Client: The target is a glutaredoxin from Nitrospinota.

Target sequence: MKSISLIYSSSCPNYKPTRQMLEEIGLAFIEINQDDLHEGCFGKNFSSPTVLVDNDIVIFGGETDSSEGACTTNLPDNEELRNLLSGLT

Starting antibody Fv: VH: EVQLVQSGPEVKKPGASIKVSCRASGYTFRRFGITWVRQAPGQGLEWMGWINSYNGKTNSAQKFQGRVTMTTDTSTSTAYMEVRSLRSDDTAVYYCARFGGGLTGDEEDDYWGQGTLVTVSS VL: DIVMTQSPLSLPVTLGQPASISCRSSRGLDTSNGINHLNWFQQRPGQSPRRLIHNASNRDSGVPDRFSGSGSRTDFTLKISRVEAEDVGVYYCMQTKDDPYTFGQGTKVEIK

The predicted pose of the binder on its target:
Amino acid sequence: MKSISLIYSSSCPNYKPTRQMLEEIGLAFIEINQDDLHEGCFGKNFSSPTVLVDNDIVIFGGETDSSEGACTTNLPDNEELRNLLSGLT
Amino acid sequence: EVQLVQSGPEVKKPGASIKVSCRASGYTFRRFGITWVRQAPGQGLEWMGWINSYNGKTNSAQKFQGRVTMTTDTSTSTAYMEVRSLRSDDTAVYYCARFGGGLTGDEEDDYWGQGTLVTVSS
Amino acid sequence: DIVMTQSPLSLPVTLGQPASISCRSSRGLDTSNGINHLNWFQQRPGQSPRRLIHNASNRDSGVPDRFSGSGSRTDFTLKISRVEAEDVGVYYCMQTKDDPYTFGQGTKVEIK
């Protein structure tokens, strides 16, 4: 069973369209709010938003050297996200 | 099962260096940071620093900056902590630990190495 | 640095009786979402530490329910509802809100 994680920070509100798209696709996912993580946590290493499968495979977003304020650019639209997630259900 | 196994005890002279190893098994090493904590004889716990096993980023307590180096080797799932310019007050048990620091920060149990006694005496 | 202050530093208890340990921080440990980055550790004689509580009140796996954590911001408490012989050891609070992470001084729990 594959898991989907949405990693985000409130300082980068551009995650909200991604959350909406995941909900519309109807896939179960776990939200990981970086604001609640301490500095040494692996989850802090990602830009906001990042979508992972099985807490490993980056669908979009990714790791950054910046600890805070790293916002993902070039967010997928609904069709792009569906394609990226196709075959994972 | 998760295990952290540390290198054995050492006796060092002042001014020497010590490199303690911490070999991890039973989990995906790069998914969790490693924290180093020491405990002088009869004393409390003292945080030394953490290393992010994925990207190698570190942070350490100010008193250790400049003479402590933390590294990882992902191919062997091993963390290392080196203390240079040892002083007698560096005599302590040195622990590596995985606590917190996973993807979600709070869902995983902690695991500690067995400790490495480093004695610094002339 | 955030200073963590425990009280008492020595806590003799009678088997089967409750025990309570206080930990205070010099700054708030809460996030904007109300998560408190306060941890409680147990170190039994001759052993490595073990975390009992994370995020102020969440028990780690395998920790008996006689252990509970409470509090927020700067004031935190670890309670043992009925002390057992295996609970002898030193208990530490530790904050992970800001680097450097800092421990309290420790509270030695022993059976009187």

Consultant: The structures and the effects we discuss are all computed predictions for the binding interface, not measurements.

Client: Consider H:Gly33Glu with H:Glu108Asp, numbering sequentially along each chain. Neither original residue holds a steady target contact. Does the pair raise, lower or preserve predicted binding?

Consultant: It roughly preserves it, so the parent sequence stays. H:Glu33 hydrogen-bonds to target His38 and packs against Gly40, while H:Asp108 makes no lasting contact. The pose shifts, and H:Arg30 trades its salt bridge with target Asp56 for one with Glu63, so gains and losses may cancel.

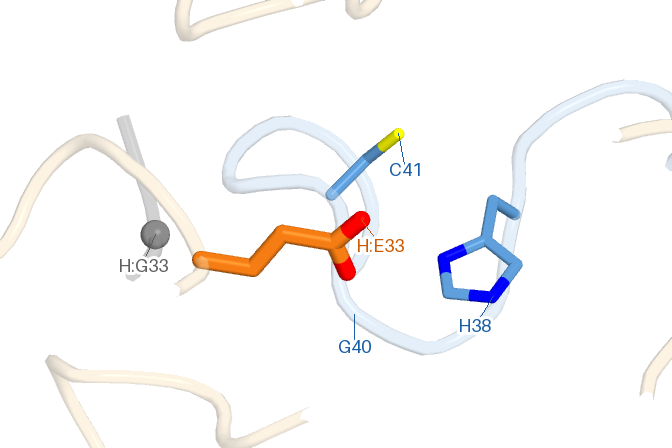
H:Gly33Glu beside target His38, Gly40 and Cys41, with the old residue gray, the new one orange and the target blue. In every panel, a dashed line is a polar contact in that particular model; only those that persist from model to model count as bonds in the text.

Client: In CDR-H3, H:Thr104 rests on target Ile32, and H:Glu107 has no steady partner. Comment on whether H:Thr104His with H:Glu107Asp favours or disfavours predicted binding.

Consultant: It favours binding and becomes the parent sequence. H:His104 keeps the Ile32 packing and adds a hydrogen bond to target Asn55. H:Gly102 gains a backbone bond to Gly43, and H:Arg30 switches to Glu63. H:Asp107 remains unengaged, making histidine the likelier contributor, though the replacements aren't separated.

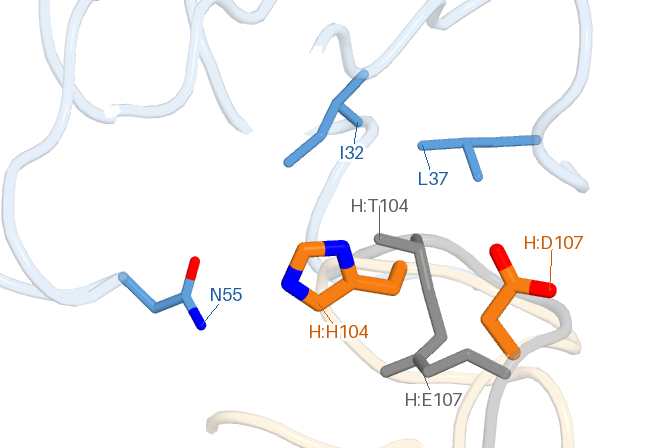
H:Thr104His and H:Glu107Asp with target Ile32, Leu37 and Asn55.

Client: H:Tyr54 in CDR-H2 packs against target Phe42, Asn45 and Glu63, also hydrogen-bonding to Glu63. Is H:Tyr54Pro predicted to bind worse than the parent sequence?

Consultant: No, better, and it is carried forward. Proline touches only Phe42, while H:Asp106 and L:Thr96 pick up contacts with target His38. Its rigid ring may hold the loop in a shape worth more than the tyrosine's contacts.

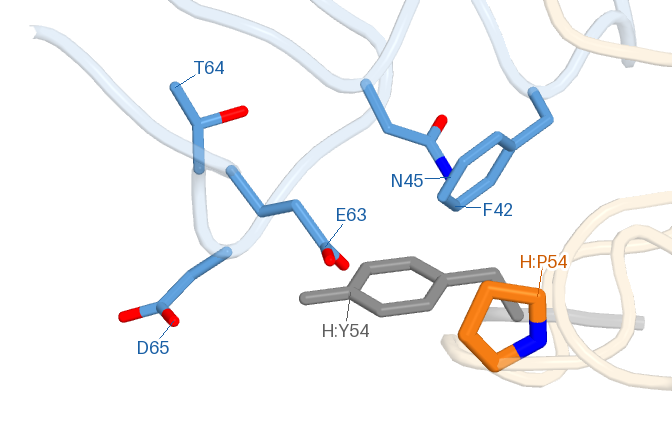
H:Tyr54Pro with target Phe42, Asn45 and Glu63.

Client: H:Arg30 forms that salt bridge with Glu63, and H:Gly102 bonds backbone to backbone with target Phe42 and Gly43. Can H:Arg30Gln with H:Gly102Asn be regarded as beneficial?

Consultant: No, it is predicted to be highly detrimental, with no reliable binding arrangement. Glutamine removes the charge, and asparagine may disturb the close backbone pairing. Either could be responsible.

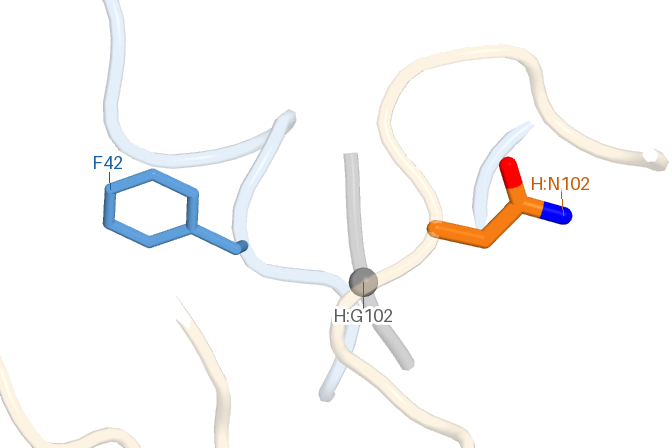
H:Gly102Asn beside target Phe42.

Client: H:Leu103 nestles among target Ile7, Ile32, Phe42, Phe46, Leu52 and Asn55. Is predicted binding diminished in H:Leu103Gln?

Consultant: Yes, severely, and the complex can't be placed with confidence. This pocket is mostly hydrophobic, so a polar amide would probably give up water without finding enough hydrogen-bond partners.

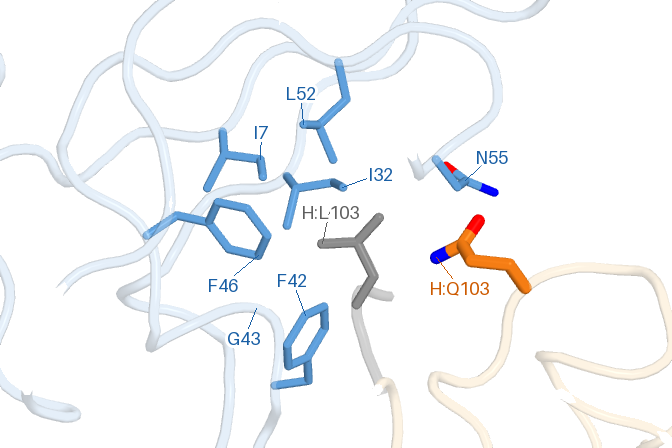
H:Leu103Gln overlaid on the parent's pose, with target Ile7, Ile32, Phe42, Phe46 and Leu52.

Client: H:Pro54 touches target Phe42. Does H:Pro54Ile show enhanced predicted affinity over the parent sequence?

Consultant: No, it is greatly diminished. Isoleucine still packs against Phe42, so contacts don't explain the drop. Proline's constraint on the backbone may be what is missing.

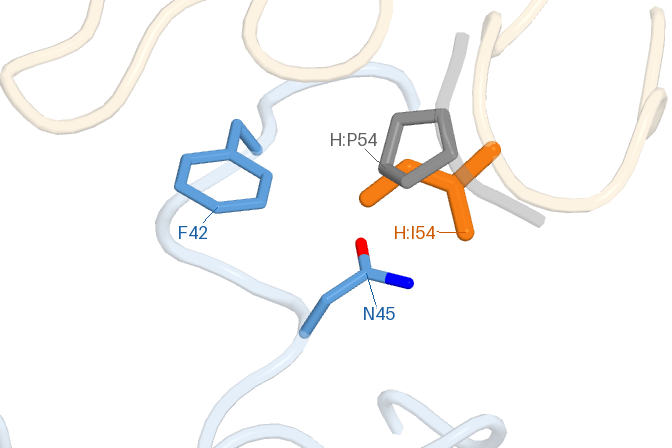
H:Pro54Ile with target Phe42 and Asn45.

Client: Consider H:Phe32Trp in CDR-H1, where the phenylalanine has no steady target contact. Does it raise, lower or preserve modelled binding?

Consultant: It lowers it. Tryptophan doesn't engage the target either, and H:Pro54 loses its packing on Phe42. The larger ring may displace neighbouring loops.

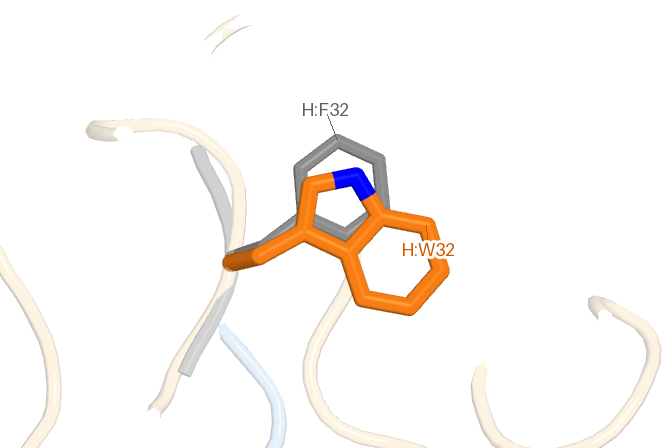
H:Phe32Trp, with no target residue near enough to draw.

Client: H:His104 contacts target Ile32 and Asn55, while L:Asn33 in CDR-L1 packs and hydrogen-bonds with target Asp36. Comment on how H:His104Ile with L:Asn33Ser affects predicted binding.

Consultant: It disfavours binding. Isoleucine keeps the Ile32 packing, but its side chain can't hydrogen-bond to Asn55. Serine keeps a bond to Asp36 but loses the packing. Each does half its predecessor's job, and both may contribute.

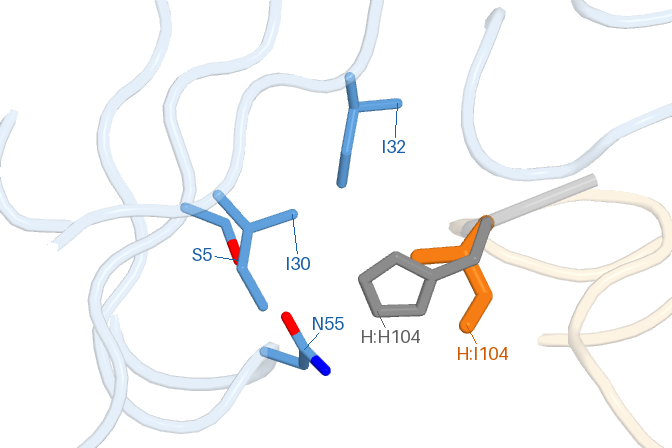
H:His104Ile with target Ser5, Ile30, Ile32 and Asn55.

Client: H:Asn52 hydrogen-bonds to target Asn45 and the Gly40 backbone, and H:Gly101 pairs with the Phe42 backbone. Is H:Asn52Asp with H:Gly101Leu a worse binder in the predictions?

Consultant: Yes, far worse, with no dependable pose. Aspartate lacks asparagine's side-chain hydrogen-bond donor, and leucine adds bulk where the backbones meet. Either might disrupt the fit.

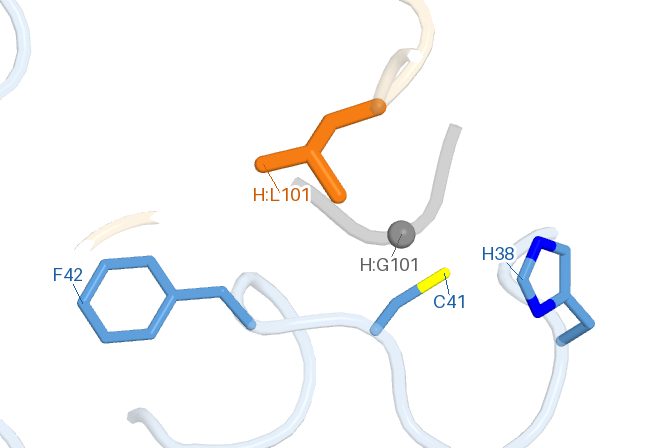
H:Gly101Leu overlaid on the parent's pose, with target His38, Cys41 and Phe42.

Client: H:Arg30 pairs with target Glu63, and H:Asp106 hydrogen-bonds to His38. Can H:Arg30Ser with H:Asp106Leu be expected to benefit engagement?

Consultant: No, it is predicted to be detrimental. Serine only grazes Phe42, and leucine packs against His38 without bonding. L:Thr31 and L:His37 also lose their bonds to target Asp36. The added packing apparently can't repay these polar losses.

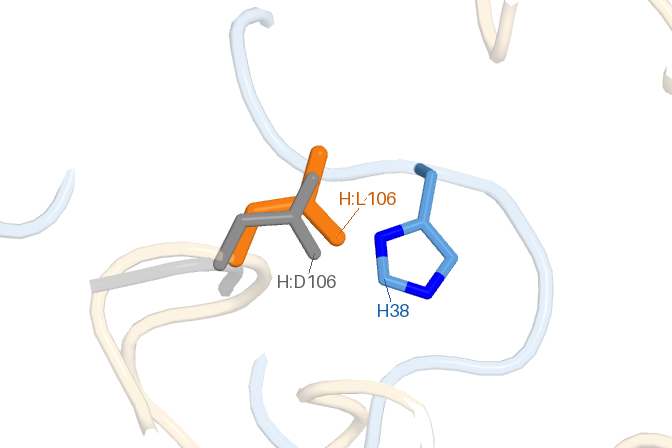
H:Asp106Leu beside target His38.

Client: H:Pro54 rests on target Phe42, and L:Asn33 bonds to Asp36. Is computed binding diminished with H:Pro54Leu and L:Asn33Asp?

Consultant: Yes, sharply. Leucine reaches Phe42 and Asn45, but L:Asp33 puts a negative charge beside Asp36. Some contacts form elsewhere, while CDR-H3 loses bonds to target Gly43, Asn55 and His38. Repulsion and losing the proline are both plausible causes.

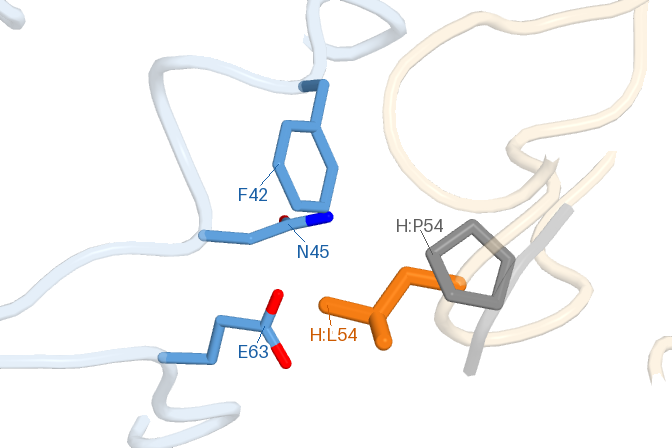
H:Pro54Leu with target Phe42, Asn45 and Glu63.

Client: H:Gly102 pairs with the backbone of target Phe42 and Gly43. Does H:Gly102Arg alone enhance predicted affinity?

Consultant: No, it falls steeply, and no convincing complex emerges. Together with the asparagine candidate, this suggests the position needs glycine's small size or backbone freedom.

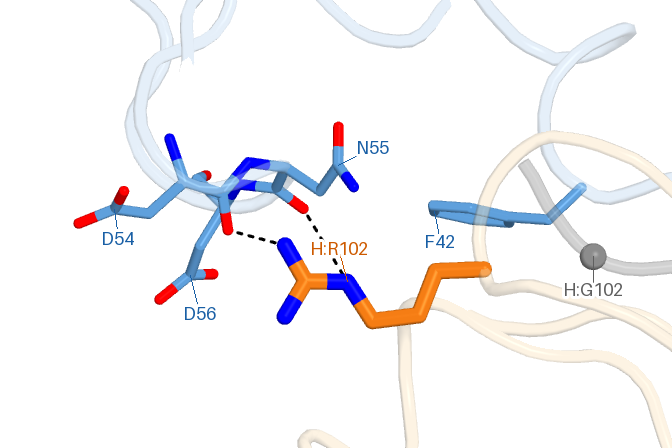
H:Gly102Arg with target Phe42, Asp54, Asn55 and Asp56.

Client: Consider H:Asn52Asp with H:Gly101Asp, at the residues bonding to target Gly40, Asn45 and Phe42. What happens to predicted binding?

Consultant: It drops heavily, leaving the pose uncertain. Two new negative charges may be unwelcome near target Glu39, or H:Gly101 may have no room for a side chain. Both candidates altering that glycine also carry H:Asn52Asp, so the cause is unresolved.

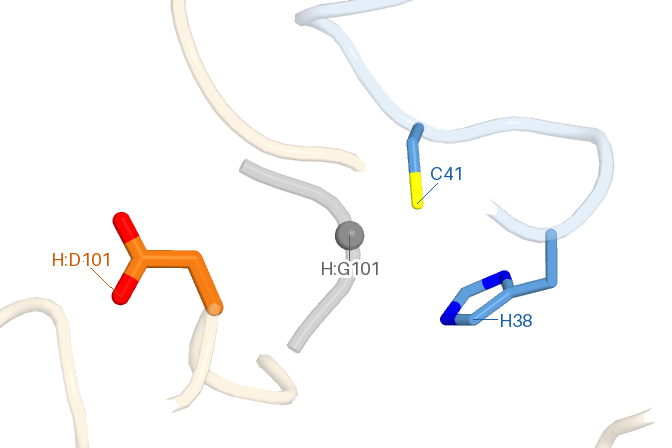
H:Gly101Asp overlaid on the parent's pose, with target His38 and Cys41.

Client: H:Asn52 bonds to target Gly40 and Asn45, and L:Ile35 packs against Asp36. Comment on whether H:Asn52Ser with L:Ile35Thr favours or disfavours modelled binding.

Consultant: It does neither, so the parent sequence stands. Serine only brushes Asn45, while threonine gains a hydrogen bond to Asp36. These may offset each other, or both may matter little.

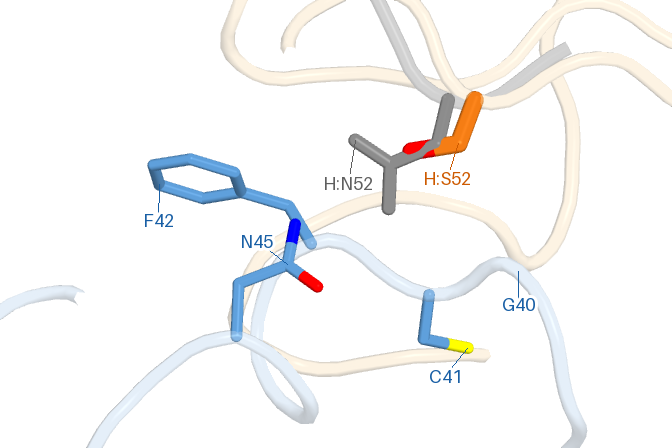
H:Asn52Ser with target Gly40, Cys41, Phe42 and Asn45.

Client: H:Lys57 in CDR-H2 just skims target Ser67. Is H:Lys57Tyr predicted to bind worse than the parent sequence?

Consultant: Yes, much worse. Tyrosine finds no steady target contact, but losing so faint a touch hardly explains the result. The aromatic ring may suit this loop poorly.

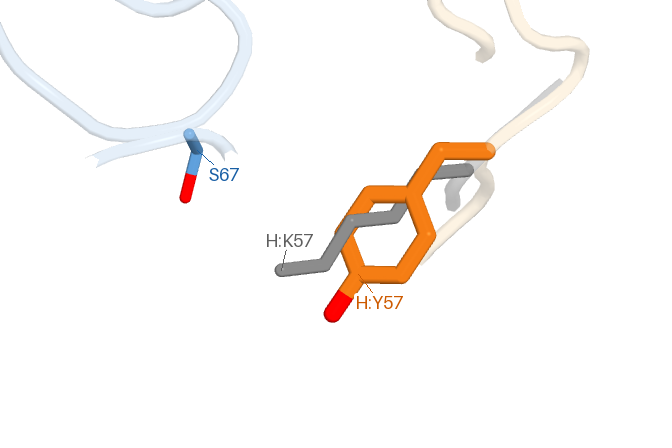
H:Lys57Tyr near target Ser67.

Client: H:Gly33 still has no steady target contact. Can H:Gly33Glu by itself be regarded as beneficial?

Consultant: Yes, it is predicted to help, and this candidate becomes the parent sequence. Glutamate packs against target Gly40 and hydrogen-bonds to the Cys41 backbone, apparently filling unused space. Its earlier neutral showing came with H:Glu108Asp and a different parent, either of which could account for the difference.

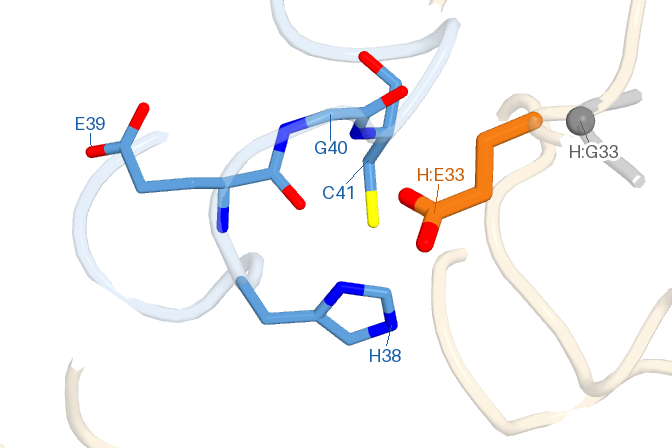
H:Gly33Glu with target His38, Glu39, Gly40 and Cys41.

Client: H:Trp50 lies against target Glu39 and Gly40. Is predicted binding diminished in H:Trp50Tyr?

Consultant: Yes, diminished. Tyrosine keeps Gly40 but loses Glu39, probably because its smaller ring covers less of this target loop.

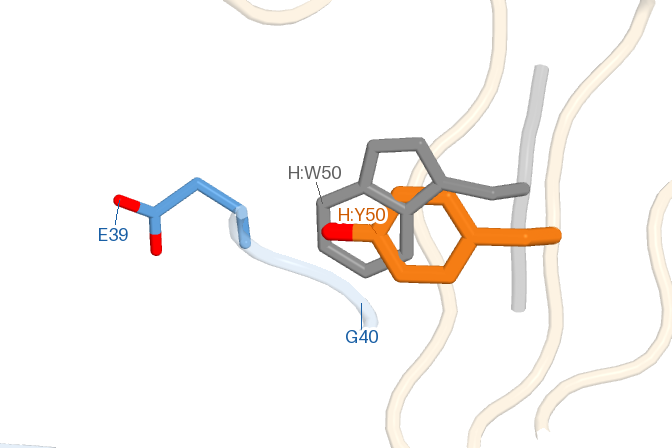
H:Trp50Tyr with target Glu39 and Gly40.

Client: H:Lys57 now grazes target Glu39, and L:Thr96 in CDR-L3 packs against His38. Does H:Lys57Asn with L:Thr96Ser enhance predicted affinity?

Consultant: Yes, enhanced, and both are kept. Neither new residue holds a steady target contact. However, H:Trp50 gains packing and a hydrogen bond with His38, and H:Asn52 packs against Gly40, while L:Thr31, L:Ile35 and L:His37 release Asp36. The smaller side chains may let the target loop settle toward the heavy chain, though neither can be credited alone.

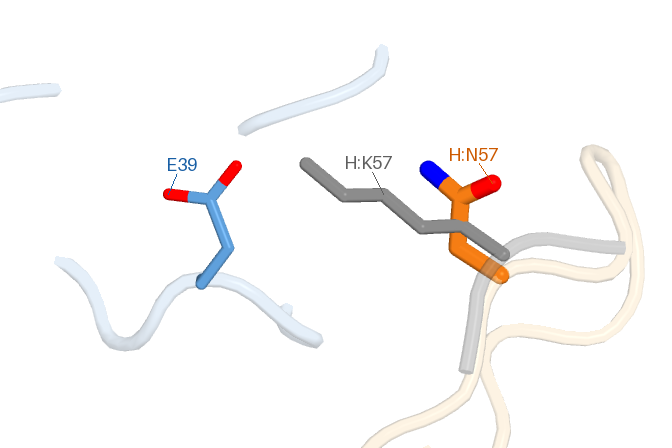
H:Lys57Asn near target Glu39.

Client: Which design is best overall?

Consultant: That candidate, which is predicted to bind far better than the start, with a confidently modelled interface. It carries H:Gly33Glu, H:Tyr54Pro, H:Lys57Asn, H:Thr104His, H:Glu107Asp and L:Thr96Ser.

Its sequence is: VH: EVQLVQSGPEVKKPGASIKVSCRASGYTFRRFEITWVRQAPGQGLEWMGWINSPNGNTNSAQKFQGRVTMTTDTSTSTAYMEVRSLRSDDTAVYYCARFGGGLHGDDEDDYWGQGTLVTVSS VL: DIVMTQSPLSLPVTLGQPASISCRSSRGLDTSNGINHLNWFQQRPGQSPRRLIHNASNRDSGVPDRFSGSGSRTDFTLKISRVEAEDVGVYYCMQSKDDPYTFGQGTKVEIK

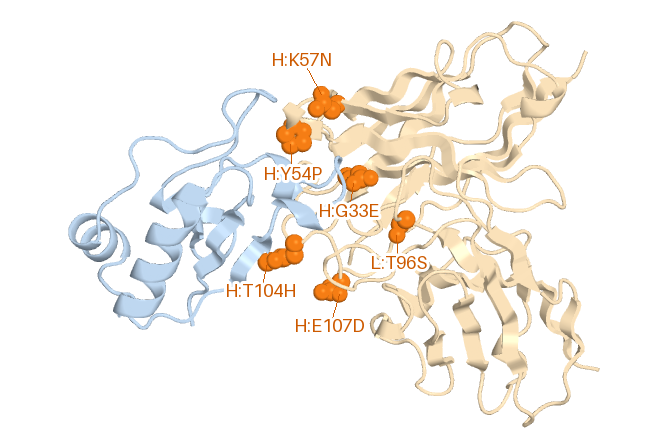
The whole final complex, with the target pale blue, the binder pale orange and side chains differing from the start as orange spheres.

Client: What does this target want from a binder?

Consultant: The predictions favour a hydrophobic side chain, here H:Leu103, in the pocket lined by target Ile32, Phe42, Phe46 and Leu52. Beside it, H:Gly101 and H:Gly102 pair with the target backbone around Phe42, and H:His104 both packs on Ile32 and bonds to Asn55.

The target loop from His38 to Cys41 suits a broad aromatic at H:Trp50 and polar partners at H:Glu33 and H:Asn52, with L:Asp99 and L:Tyr101 also bonding to His38. Proline does best among the residues tried at H:54. The acidic target residues Glu63 and Asp56 meet the positive H:Arg30 and H:Arg31, while Asp36 takes a neutral hydrogen-bond donor at L:Asn33.

The predictions argue against a polar replacement for H:Leu103, side chains at H:Gly102, a smaller ring at H:Trp50, and bulkier rings at H:32 or H:57. Less certainly, because the evidence comes from paired replacements, they discourage altering H:Gly101, removing H:Arg30's charge, and putting aspartate at H:52 or beside target Asp36.